Tuning a helical minibinder against serine acetyltransferase

The target, a serine acetyltransferase sequence from Bacillota: MWNILGLLCGFSIGLNCFEKGLSISHIGTIVVNHEAKIGENCRLHVCTNIGTGSPKIGNNVYIGPGAKIFGKIQVADGTQIGANAVVNKDFLEVNRTIVGVPAHYVEK

The starting binder, 63 residues long: SREERIRTLKMLIYAYNDLRYYYYEIKNSKKLSLRTKRIILRIIKRQLYIIRRQIRSLIRKIQ

Here is the predicted structure of the unmutated complex.
């Protein structure tokens, strides 16, 4: 049940921190649906929500505080997701920054 | 697109309602200390405010 137990401190690689028992539930501040596929070295901040639709998130993705990711979508490796962004479509270019509601690429 | 904005709006409304229910689950919890409740509830309230503003902004753009 990763979507419940993955609600840990939300720091680097926090999705794999099962070994540390939490006396305080940070579960309420990070929500990850069990169908989500999240790559290596991702950083999830507080109040992030990776919701329904089986999203696939690549490696080295930064998910800013309050970001919400929904749908059957893919987010490329190295993507930086801005605070409070709502991601509901594919973002396939690697190492780019996305922001906004709905999310869009930041111009170079 | 208008369709993308409507889809986003629906998801934000669901997220708002889910978070609102979670607010009361935390508030009524007997497992959490008062200090922990205060911290988590403040974070949740700020998120509810942000979501509400996002919803209002999207409604304006859909019109």
């Amino acid at each position: 049940m990763w979507n419940i137990l993955g609600l840990l401190c939300g720091f680097s690689i926090g999705l794999n921190c099962f070994e540390k028992g939490l006396s305080i539930s940070h579960i309420g501040t990070i929500v990850v649906n069990h169908e989500a596929k999240i790559g290596e070295n991702c950083r999830l901040h507080v109040c992030t929500n990776i919701g329904t639709g089986s999203p696939k998130i690549g490696n080295n993705v930064y998910i800013g505080p309050g970001a919400k990711i929904f749908g059957k979508i893919q987010v490329a490796d190295g993507t930086q997701i801005g605070a409070n962004a709502v991601v509901n479509k594919d973002f396939l270019e690697v190492n780019r920054t996305i922001v906004g509601v709905p999310a869009h690429y930041v111009e170079k | 697109s208008r369709e993308e904005r409507i889809r986003t709006l629906k998801m934000l409304i669901y997220a708002y309602n889910d978070l609102r229910y979670y607010y009361y689950e935390i508030k009524n919890s007997k497992k959490l200390s008062l200090r922990t409740k205060r911290i988590i509830l403040r974070i949740i309230k700020r998120q509810l405010y942000i979501i509400r503003r996002q919803i209002r902004s999207l409604i304006r753009k859909i019109q």

The site lay mostly in the target's loops, taking in the first few residues of the chain, the stretch from His26 to Val31, and scattered positions from Val46 to Pro102. Every structure and outcome here was computed, and none was measured in an experiment. Each mutant was built on the best design so far, the incumbent, and compared with it. Swapped residues always belong to the binder, and the partners they touch belong to the target.

1. Thr8Lys/Ile50Gln/Gln54Val changed one position in the binder's first helix and two in its second. The starting design had no reliable placement on the target, so the old residues had no assignable partners. Looking at this trio, the predicted binding verdict was unfavorable. The mutant could not be placed reliably either, leaving no contacts to explain the result.

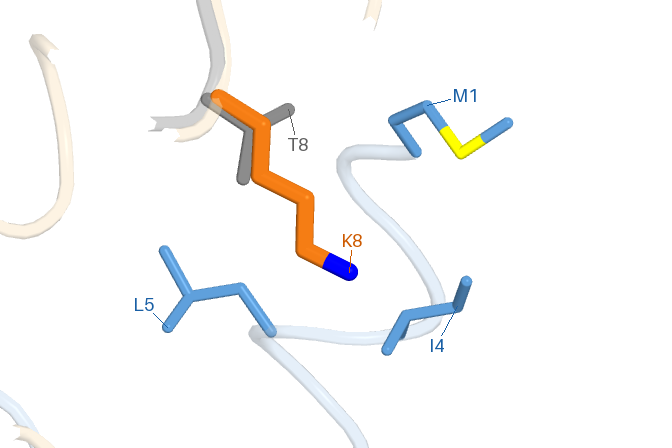
Thr8Lys near target Met1, Ile4 and Leu5, with the old binder laid onto the new pose; in the close-ups the old side chain is gray, the new one orange and target residues blue. In every panel, a dashed line is a polar contact in that particular model; the text goes by what most predictions agree on, which may be fewer bonds.

2. Glu4Gln/Ile50Trp/Ile51Tyr removed a negative charge from the first helix and put two aromatic rings on the second, again at positions without known partners. In the presence of these swaps, modelled binding appeared diminished. The pose remained uncertain, and no single swap could be blamed.

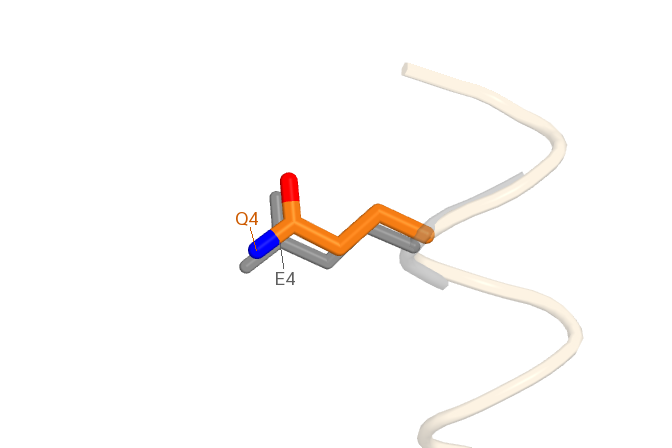
Glu4Gln, with the old binder laid onto the new pose and no target residue close enough to draw.

3. Thr8Pro/Tyr22Trp/Gln47Ala also replaced residues whose contacts were unknown. This form of the binder was predicted to grip the target less tightly, and it found no dependable pose. Proline tends to disrupt a helix, which may have contributed, but its effect was not isolated. The starting design remained the incumbent.

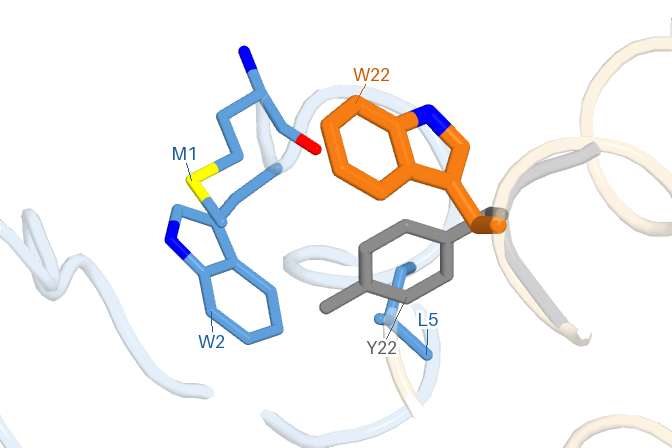
Tyr22Trp near target Met1, Trp2 and Leu5, with the old binder laid onto the new pose.

4. Met11Ile exchanged a flexible side chain in the first helix, with no established partner, for a compact, branched one. Think of it as a predicted upgrade to binding. The binder now had a credible pose, with Ile11 nestled against the target's Phe70, Val86 and Asn88. A stiffer hydrophobic group probably suited this largely nonpolar patch better than methionine did. The mutant became the incumbent.

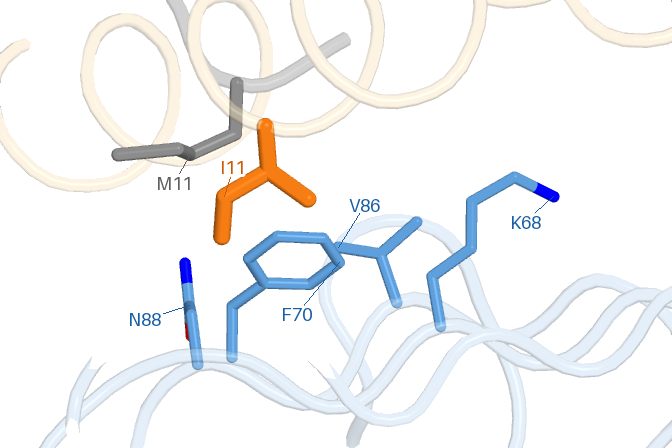
Met11Ile with target Lys68, Phe70, Val86 and Asn88.

5. Asp18Glu lengthened an acidic side chain in the first helix that was hydrogen bonded to the target's Asn49. Honestly, this mutant looked like an improvement in the predictions, and it was carried forward. Glu18 made the same hydrogen bond, so the contacts alone did not explain the gain. Perhaps the extra carbon let the carboxylate reach its partner more comfortably.

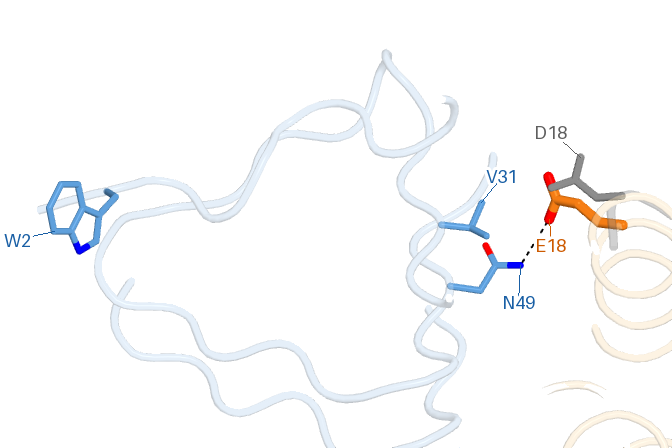
Asp18Glu with target Trp2, Val31 and Asn49.

6. Arg5Tyr/Ile43His/Gln47Asp touched both helices. Arg5 had no consistent partner, Ile43 grazed the target's Thr29 and Cys47, and Gln47 rested on Cys47 while hydrogen bonding to Asn84. Engineered into the incumbent, the three swaps tightened predicted binding, and all were kept. The pose shifted. Tyr5 lay against Pro102, Asp47 stayed on Cys47 and formed a salt bridge with Lys68, and His43 met Gly28 and Val46 while hydrogen bonding to the backbone of Ile27. The binder's Leu58 also reached Val101. A ring on a proline and an acid beside a lysine are both plausible gains, though this mutant could not separate them.

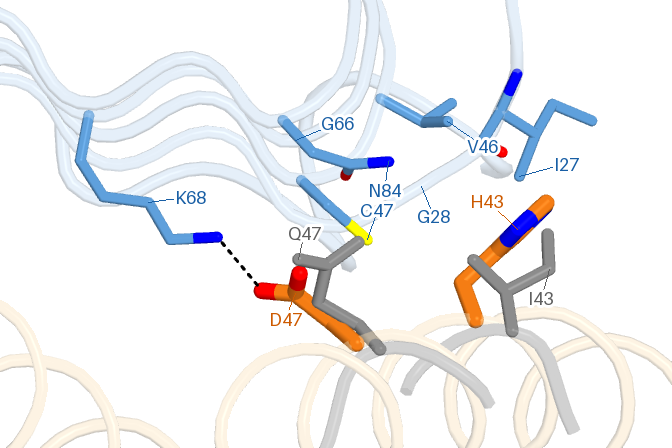
Gln47Asp and Ile43His with target Ile27, Gly28, Val46, Cys47, Lys68 and Asn84.

7. Ile40Glu put a charge in the second helix, where isoleucine had only brushed the target's Cys9 and Thr29. The computed verdict on binding was strongly unfavorable. Glu40 skimmed those residues plus Ile27 and Gly28 without settling. Elsewhere, the binder's Glu4 lost its packing against Lys89, Ile11 left Asn88, and His43 lost its backbone hydrogen bond. In this background, the swap seemed to disturb how the whole binder sat.

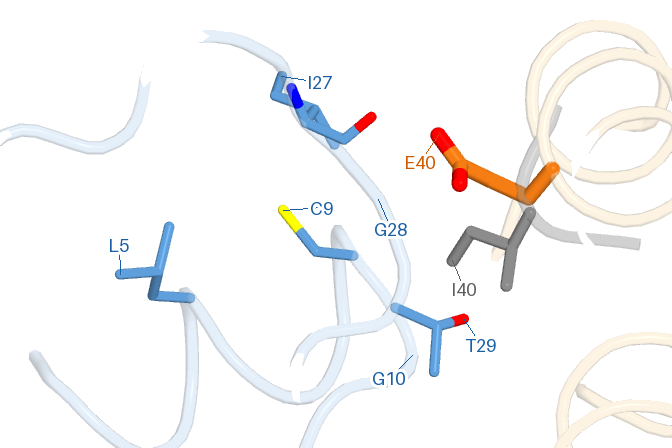
Ile40Glu with target Cys9, Ile27, Gly28 and Thr29.

8. Glu4Tyr/Ile44His/Asp47Trp installed three rings. Glu4 had leaned on the target's Pro102 and formed a salt bridge with Lys89, Ile44 had rested on Thr29, and Asp47 had touched Cys47 and paired with Lys68. With these swaps present, predicted binding appeared sharply diminished, and the pose became unreliable. Removing both acids from their lysines was a likely cause, although the added bulk could also have mattered.

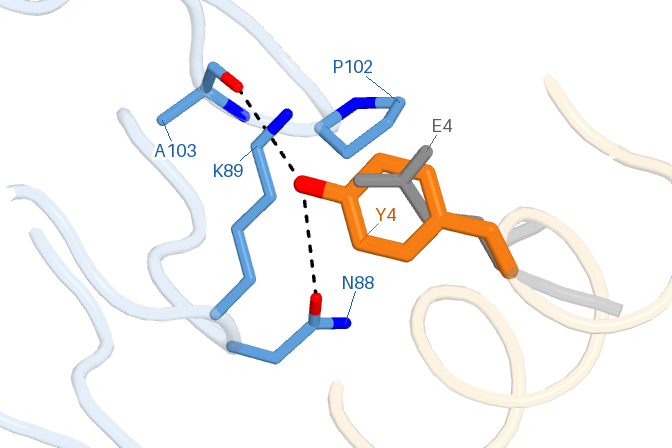
Glu4Tyr with target Asn88, Lys89, Pro102 and Ala103.

9. Thr8Ile replaced a first-helix residue that sat among the target's Val86, Val101 and Pro102 and hydrogen bonded to Asn88. The Thr8Ile form was predicted to grip the target far less tightly, and could no longer be placed with confidence. Isoleucine keeps threonine's branching but is larger and has no hydroxyl. The spot probably called for a small residue that could both fit the nonpolar neighbors and satisfy the asparagine.

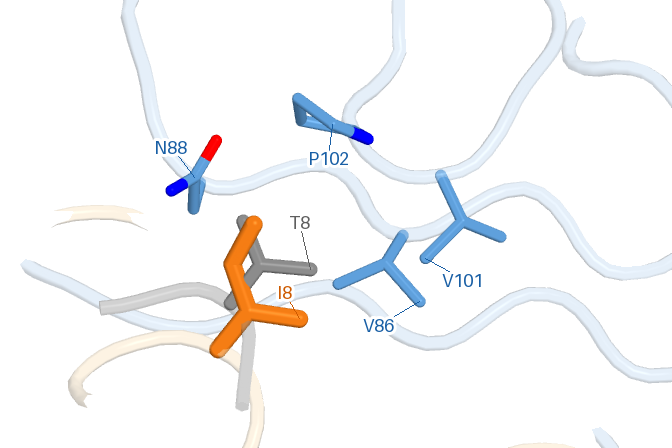
Thr8Ile with target Val86, Asn88, Val101 and Pro102.

10. Glu18Gln kept the side chain's length but neutralized the group that hydrogen bonded to the target's Asn49. Think of this one as a major downgrade to modelled binding. Gln18 still made the bond, and the only contact lost was between the binder's Thr8 and the target's Val101, which hardly explained so large a drop. Taken with Asp18Glu, the result suggested that both charge and length mattered here.

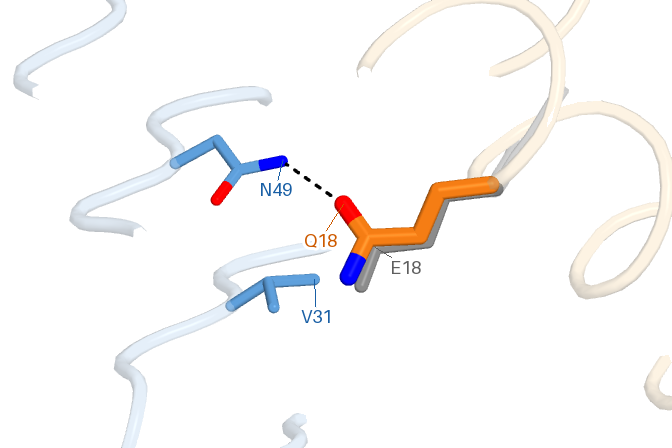
Glu18Gln with target Val31 and Asn49.

11. Tyr5His put a smaller, more polar ring where tyrosine lay against the target's Pro102. Frankly, the mutant looked like a big step backward in the calculations. His5 only glanced off the proline, and a new contact between the binder's Ile26 and the target's Leu7 did not compensate. Tyrosine's broader face probably covered the proline ring better.

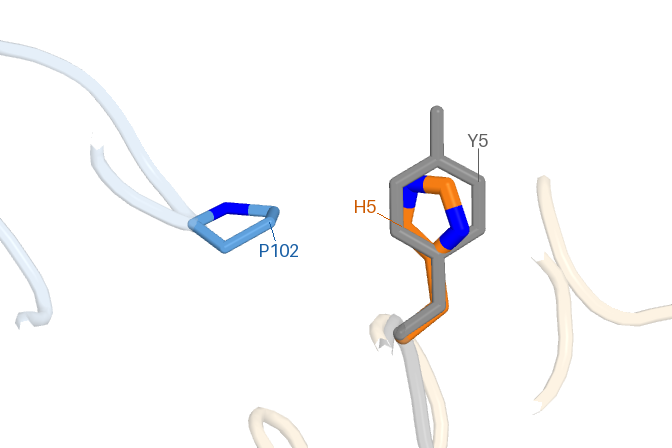
Tyr5His with target Pro102.

12. His43Ile restored the starting residue, removing a histidine that touched the target's Gly28 and Val46 and hydrogen bonded to the Ile27 backbone. Built into the incumbent, it greatly loosened predicted binding. Ile43 made only faint contact with Ile27, Gly28, Thr29 and Cys47, though the binder's Leu32 picked up the target's Leu8. This reversal isolated histidine's value in that design, and suggested that a flat, polar ring fitted the loop's exposed backbone better than a branched hydrocarbon.

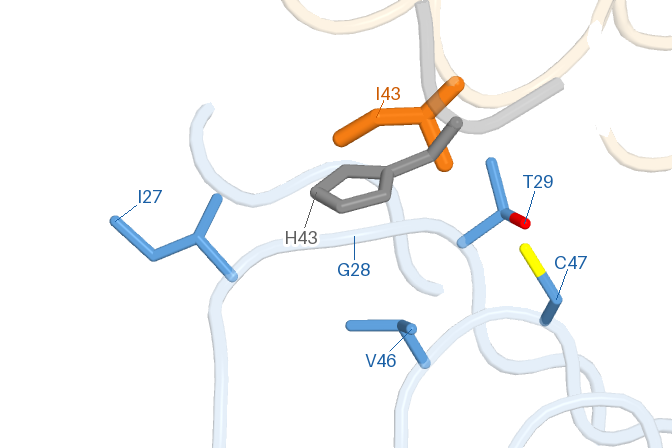
His43Ile with target Ile27, Gly28, Thr29, Val46 and Cys47.

13. Leu12Val shortened a first-helix side chain that rested on the target's Val86. The predicted binding verdict was heavily unfavorable, and no trustworthy pose remained. Valine may have been too short to reach its partner, and it is also less comfortable in a helix than leucine.

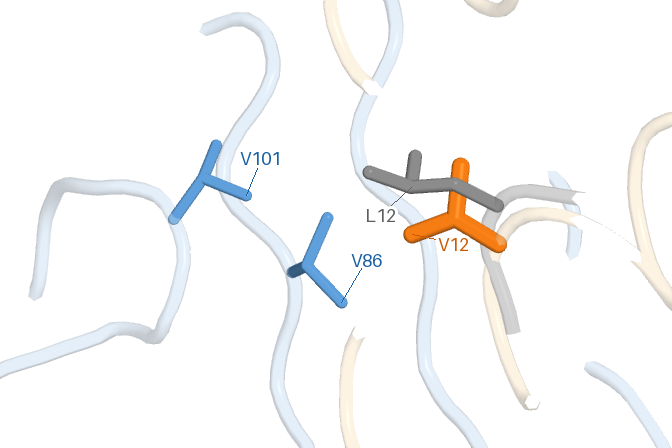
Leu12Val with target Val86 and Val101.

14. Arg7Ser/Glu18Tyr/Lys61Ala combined two peripheral swaps with a more central one. Arg7 and Lys61 had just brushed the target's Asn88 and Val101, respectively, while Glu18 hydrogen bonded to Asn49. In their presence, computed binding appeared greatly diminished, and the placement turned uncertain. Given the glutamine result, losing Glu18 was the natural suspect, though the other swaps may have contributed.

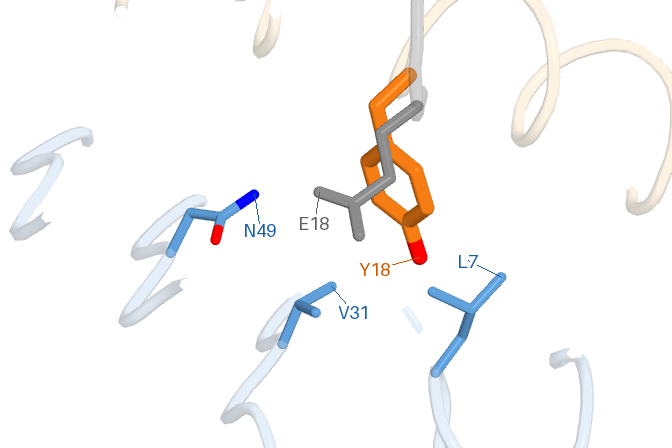
Glu18Tyr with target Leu7, Val31 and Asn49.

15. Tyr5Trp/Glu18Asp/Ile50Lys enlarged the ring on the target's Pro102, shortened the acid bonded to Asn49, and charged a position that had rested against Asn84. This form was expected to hold the target far less tightly, and it had no convincing pose. Aspartate had already fared worse than glutamate at position 18, but the damage could not be divided among the three swaps.

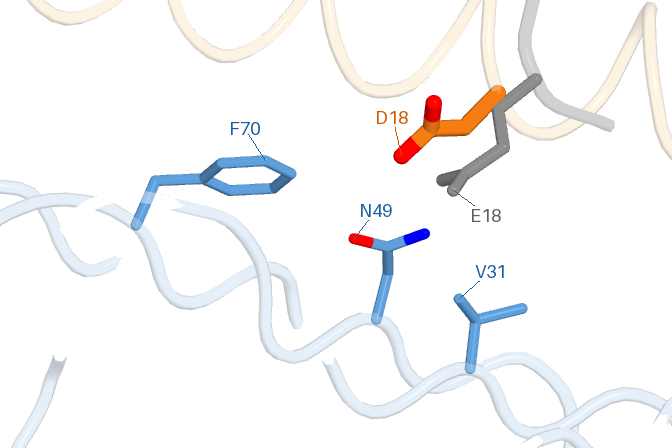
Glu18Asp with target Val31, Asn49 and Phe70.

16. Leu19Asp/Arg35Lys/Ile40Glu changed residues at the fringe of the interface. Leu19 had grazed the target's Thr29, Ile40 had grazed Cys9 and Thr29, and Arg35 had no regular partner. Think of the set as an upgrade to predicted binding, and it became the incumbent. Glu40 now sat against Thr29, while Asp19 and Lys35 made no lasting contact. The binder's Arg7 gained a hydrogen bond to the Asn88 backbone, although His43 lost its bond to Ile27 and Ile51 left Lys68. Ile40Glu alone had fared very badly, so its effect evidently depended on one or both companions, for reasons the contacts did not reveal.

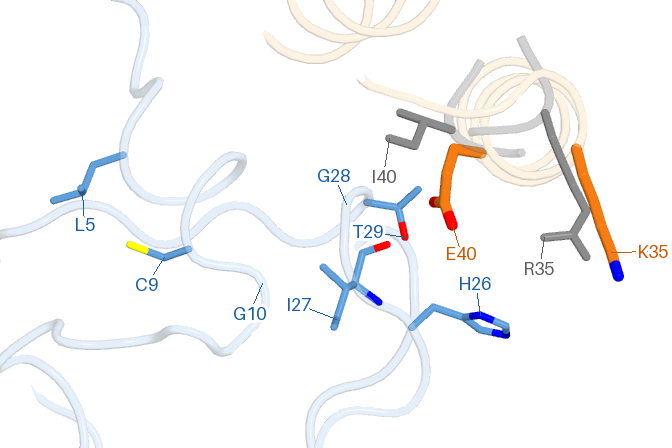
Ile40Glu and Arg35Lys with target Cys9, His26, Ile27, Gly28 and Thr29.

17. Glu4Asp/Ile11Leu/Tyr22Pro altered three spots along the first helix. Glu4 had touched the target's Pro102 and paired with Lys89, and Ile11 had met Phe70, Val86 and Asn88. Tyr22 had lain against Asn3, Ile4 and Val31, hydrogen bonding to the backbone of the first two. Honestly, this mutant looked like a long step backward for modelled binding. Asp4 merely brushed Asn88, Leu11 lost Val86, and Pro22 touched only Thr29. The binder's Ala15 gained Phe70, but Glu18 lost its bond to Asn49. Each swap gave up contacts, and proline probably strained the helix too.

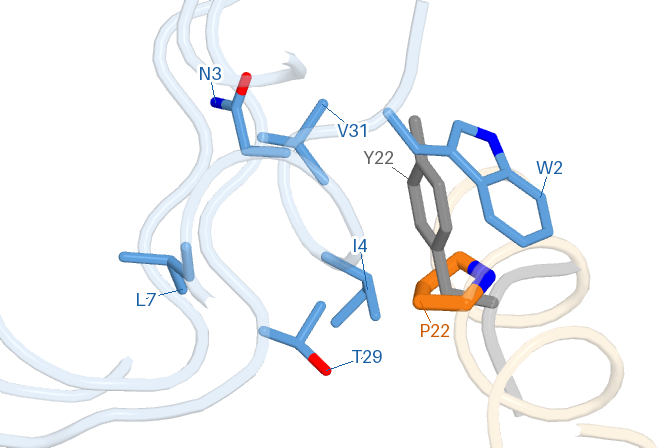
Tyr22Pro with target Trp2, Asn3, Ile4, Thr29 and Val31.

18. Ile11Lys put a long, charged side chain where isoleucine nestled against the target's Phe70, Val86 and Asn88. Introduced into the incumbent, it severely loosened predicted binding, and the pose was no longer dependable. A positive charge was probably costly on this mostly nonpolar patch, especially with the target's Lys68 and Lys89 nearby.

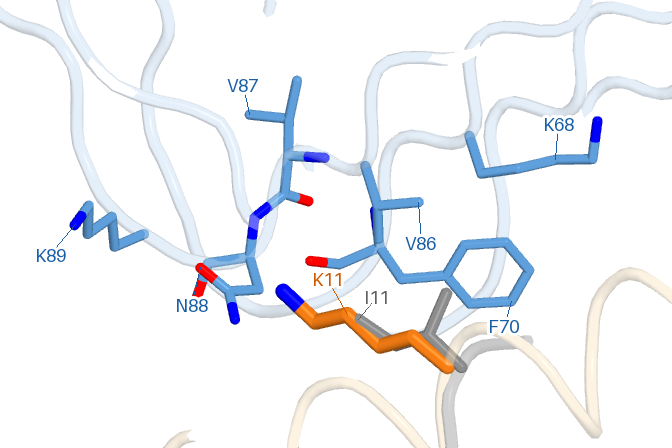
Ile11Lys laid onto the earlier design's pose, with target Lys68, Phe70, Val86, Asn88 and Lys89.

19. Glu4Thr removed the acid that touched the target's Pro102 and formed a salt bridge with Lys89. Looking at Glu4Thr, the computed binding verdict was unfavorable. Thr4 kept Pro102 but lost Lys89, and the binder's Arg7 lost its hydrogen bond to the Asn88 backbone. Threonine probably lacked both the reach and the charge to hold the lysine.

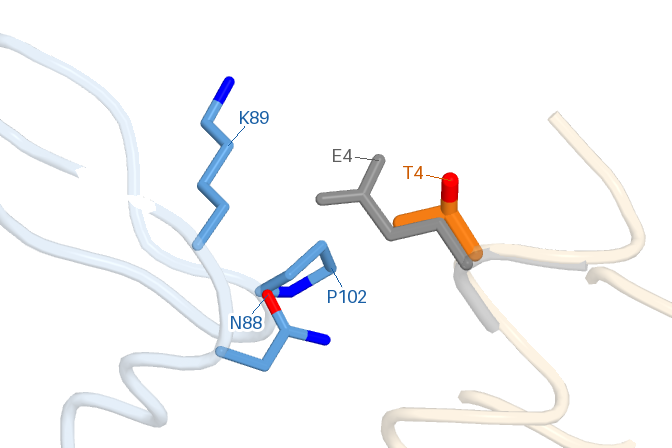
Glu4Thr with target Asn88, Lys89 and Pro102.

The best design overall was mutant 16, which carried Arg5Tyr/Met11Ile/Asp18Glu/Leu19Asp/Arg35Lys/Ile40Glu/Ile43His/Gln47Asp. It was predicted to bind far better than the start, with a confidently modelled interface.

Its sequence: SREEYIRTLKILIYAYNEDRYYYYEIKNSKKLSLKTKRIELRHIKRDLYIIRRQIRSLIRKIQ

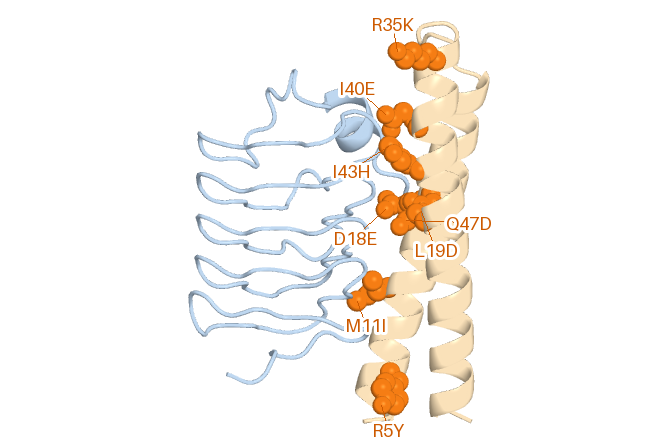
The whole final complex, with the target pale blue, the binder pale orange and side chains that differ from the start as orange spheres.

For this target, the predictions favored a first helix closely fitted to the surface formed by Phe70, Val86, Asn88, Val101 and Pro102. That meant a branched hydrophobe at binder position 11, leucine's reach at 12, a small hydroxyl-bearing residue at 8 and a tyrosine ring at 5. They also favored glutamate at 4, facing the target's Lys89, and at 18, facing Asn49. Farther along, the binder's Tyr14 covered Thr52 and Phe70, while Tyr21 and Tyr22 held the start of the target chain, though none of these was tested alone.

On the second helix, the models favored histidine at 43, which ended up against the target's His26. Aspartate at 47 paired with Lys68, but was never isolated. The binder's Ile44 rested on Thr29, and its Ile50, Gln54 and Leu58 extended the interface over Asn84 and Val101.

The predictions argued against charge at 11, isoleucine at 8 or 43, smaller residues at 5 or 12, and neutralizing the acids at 4 or 18. Helix prolines and added bulky rings in place of acids also fared poorly, though only in combinations. Glutamate at 40 was favored only alongside Leu19Asp/Arg35Lys.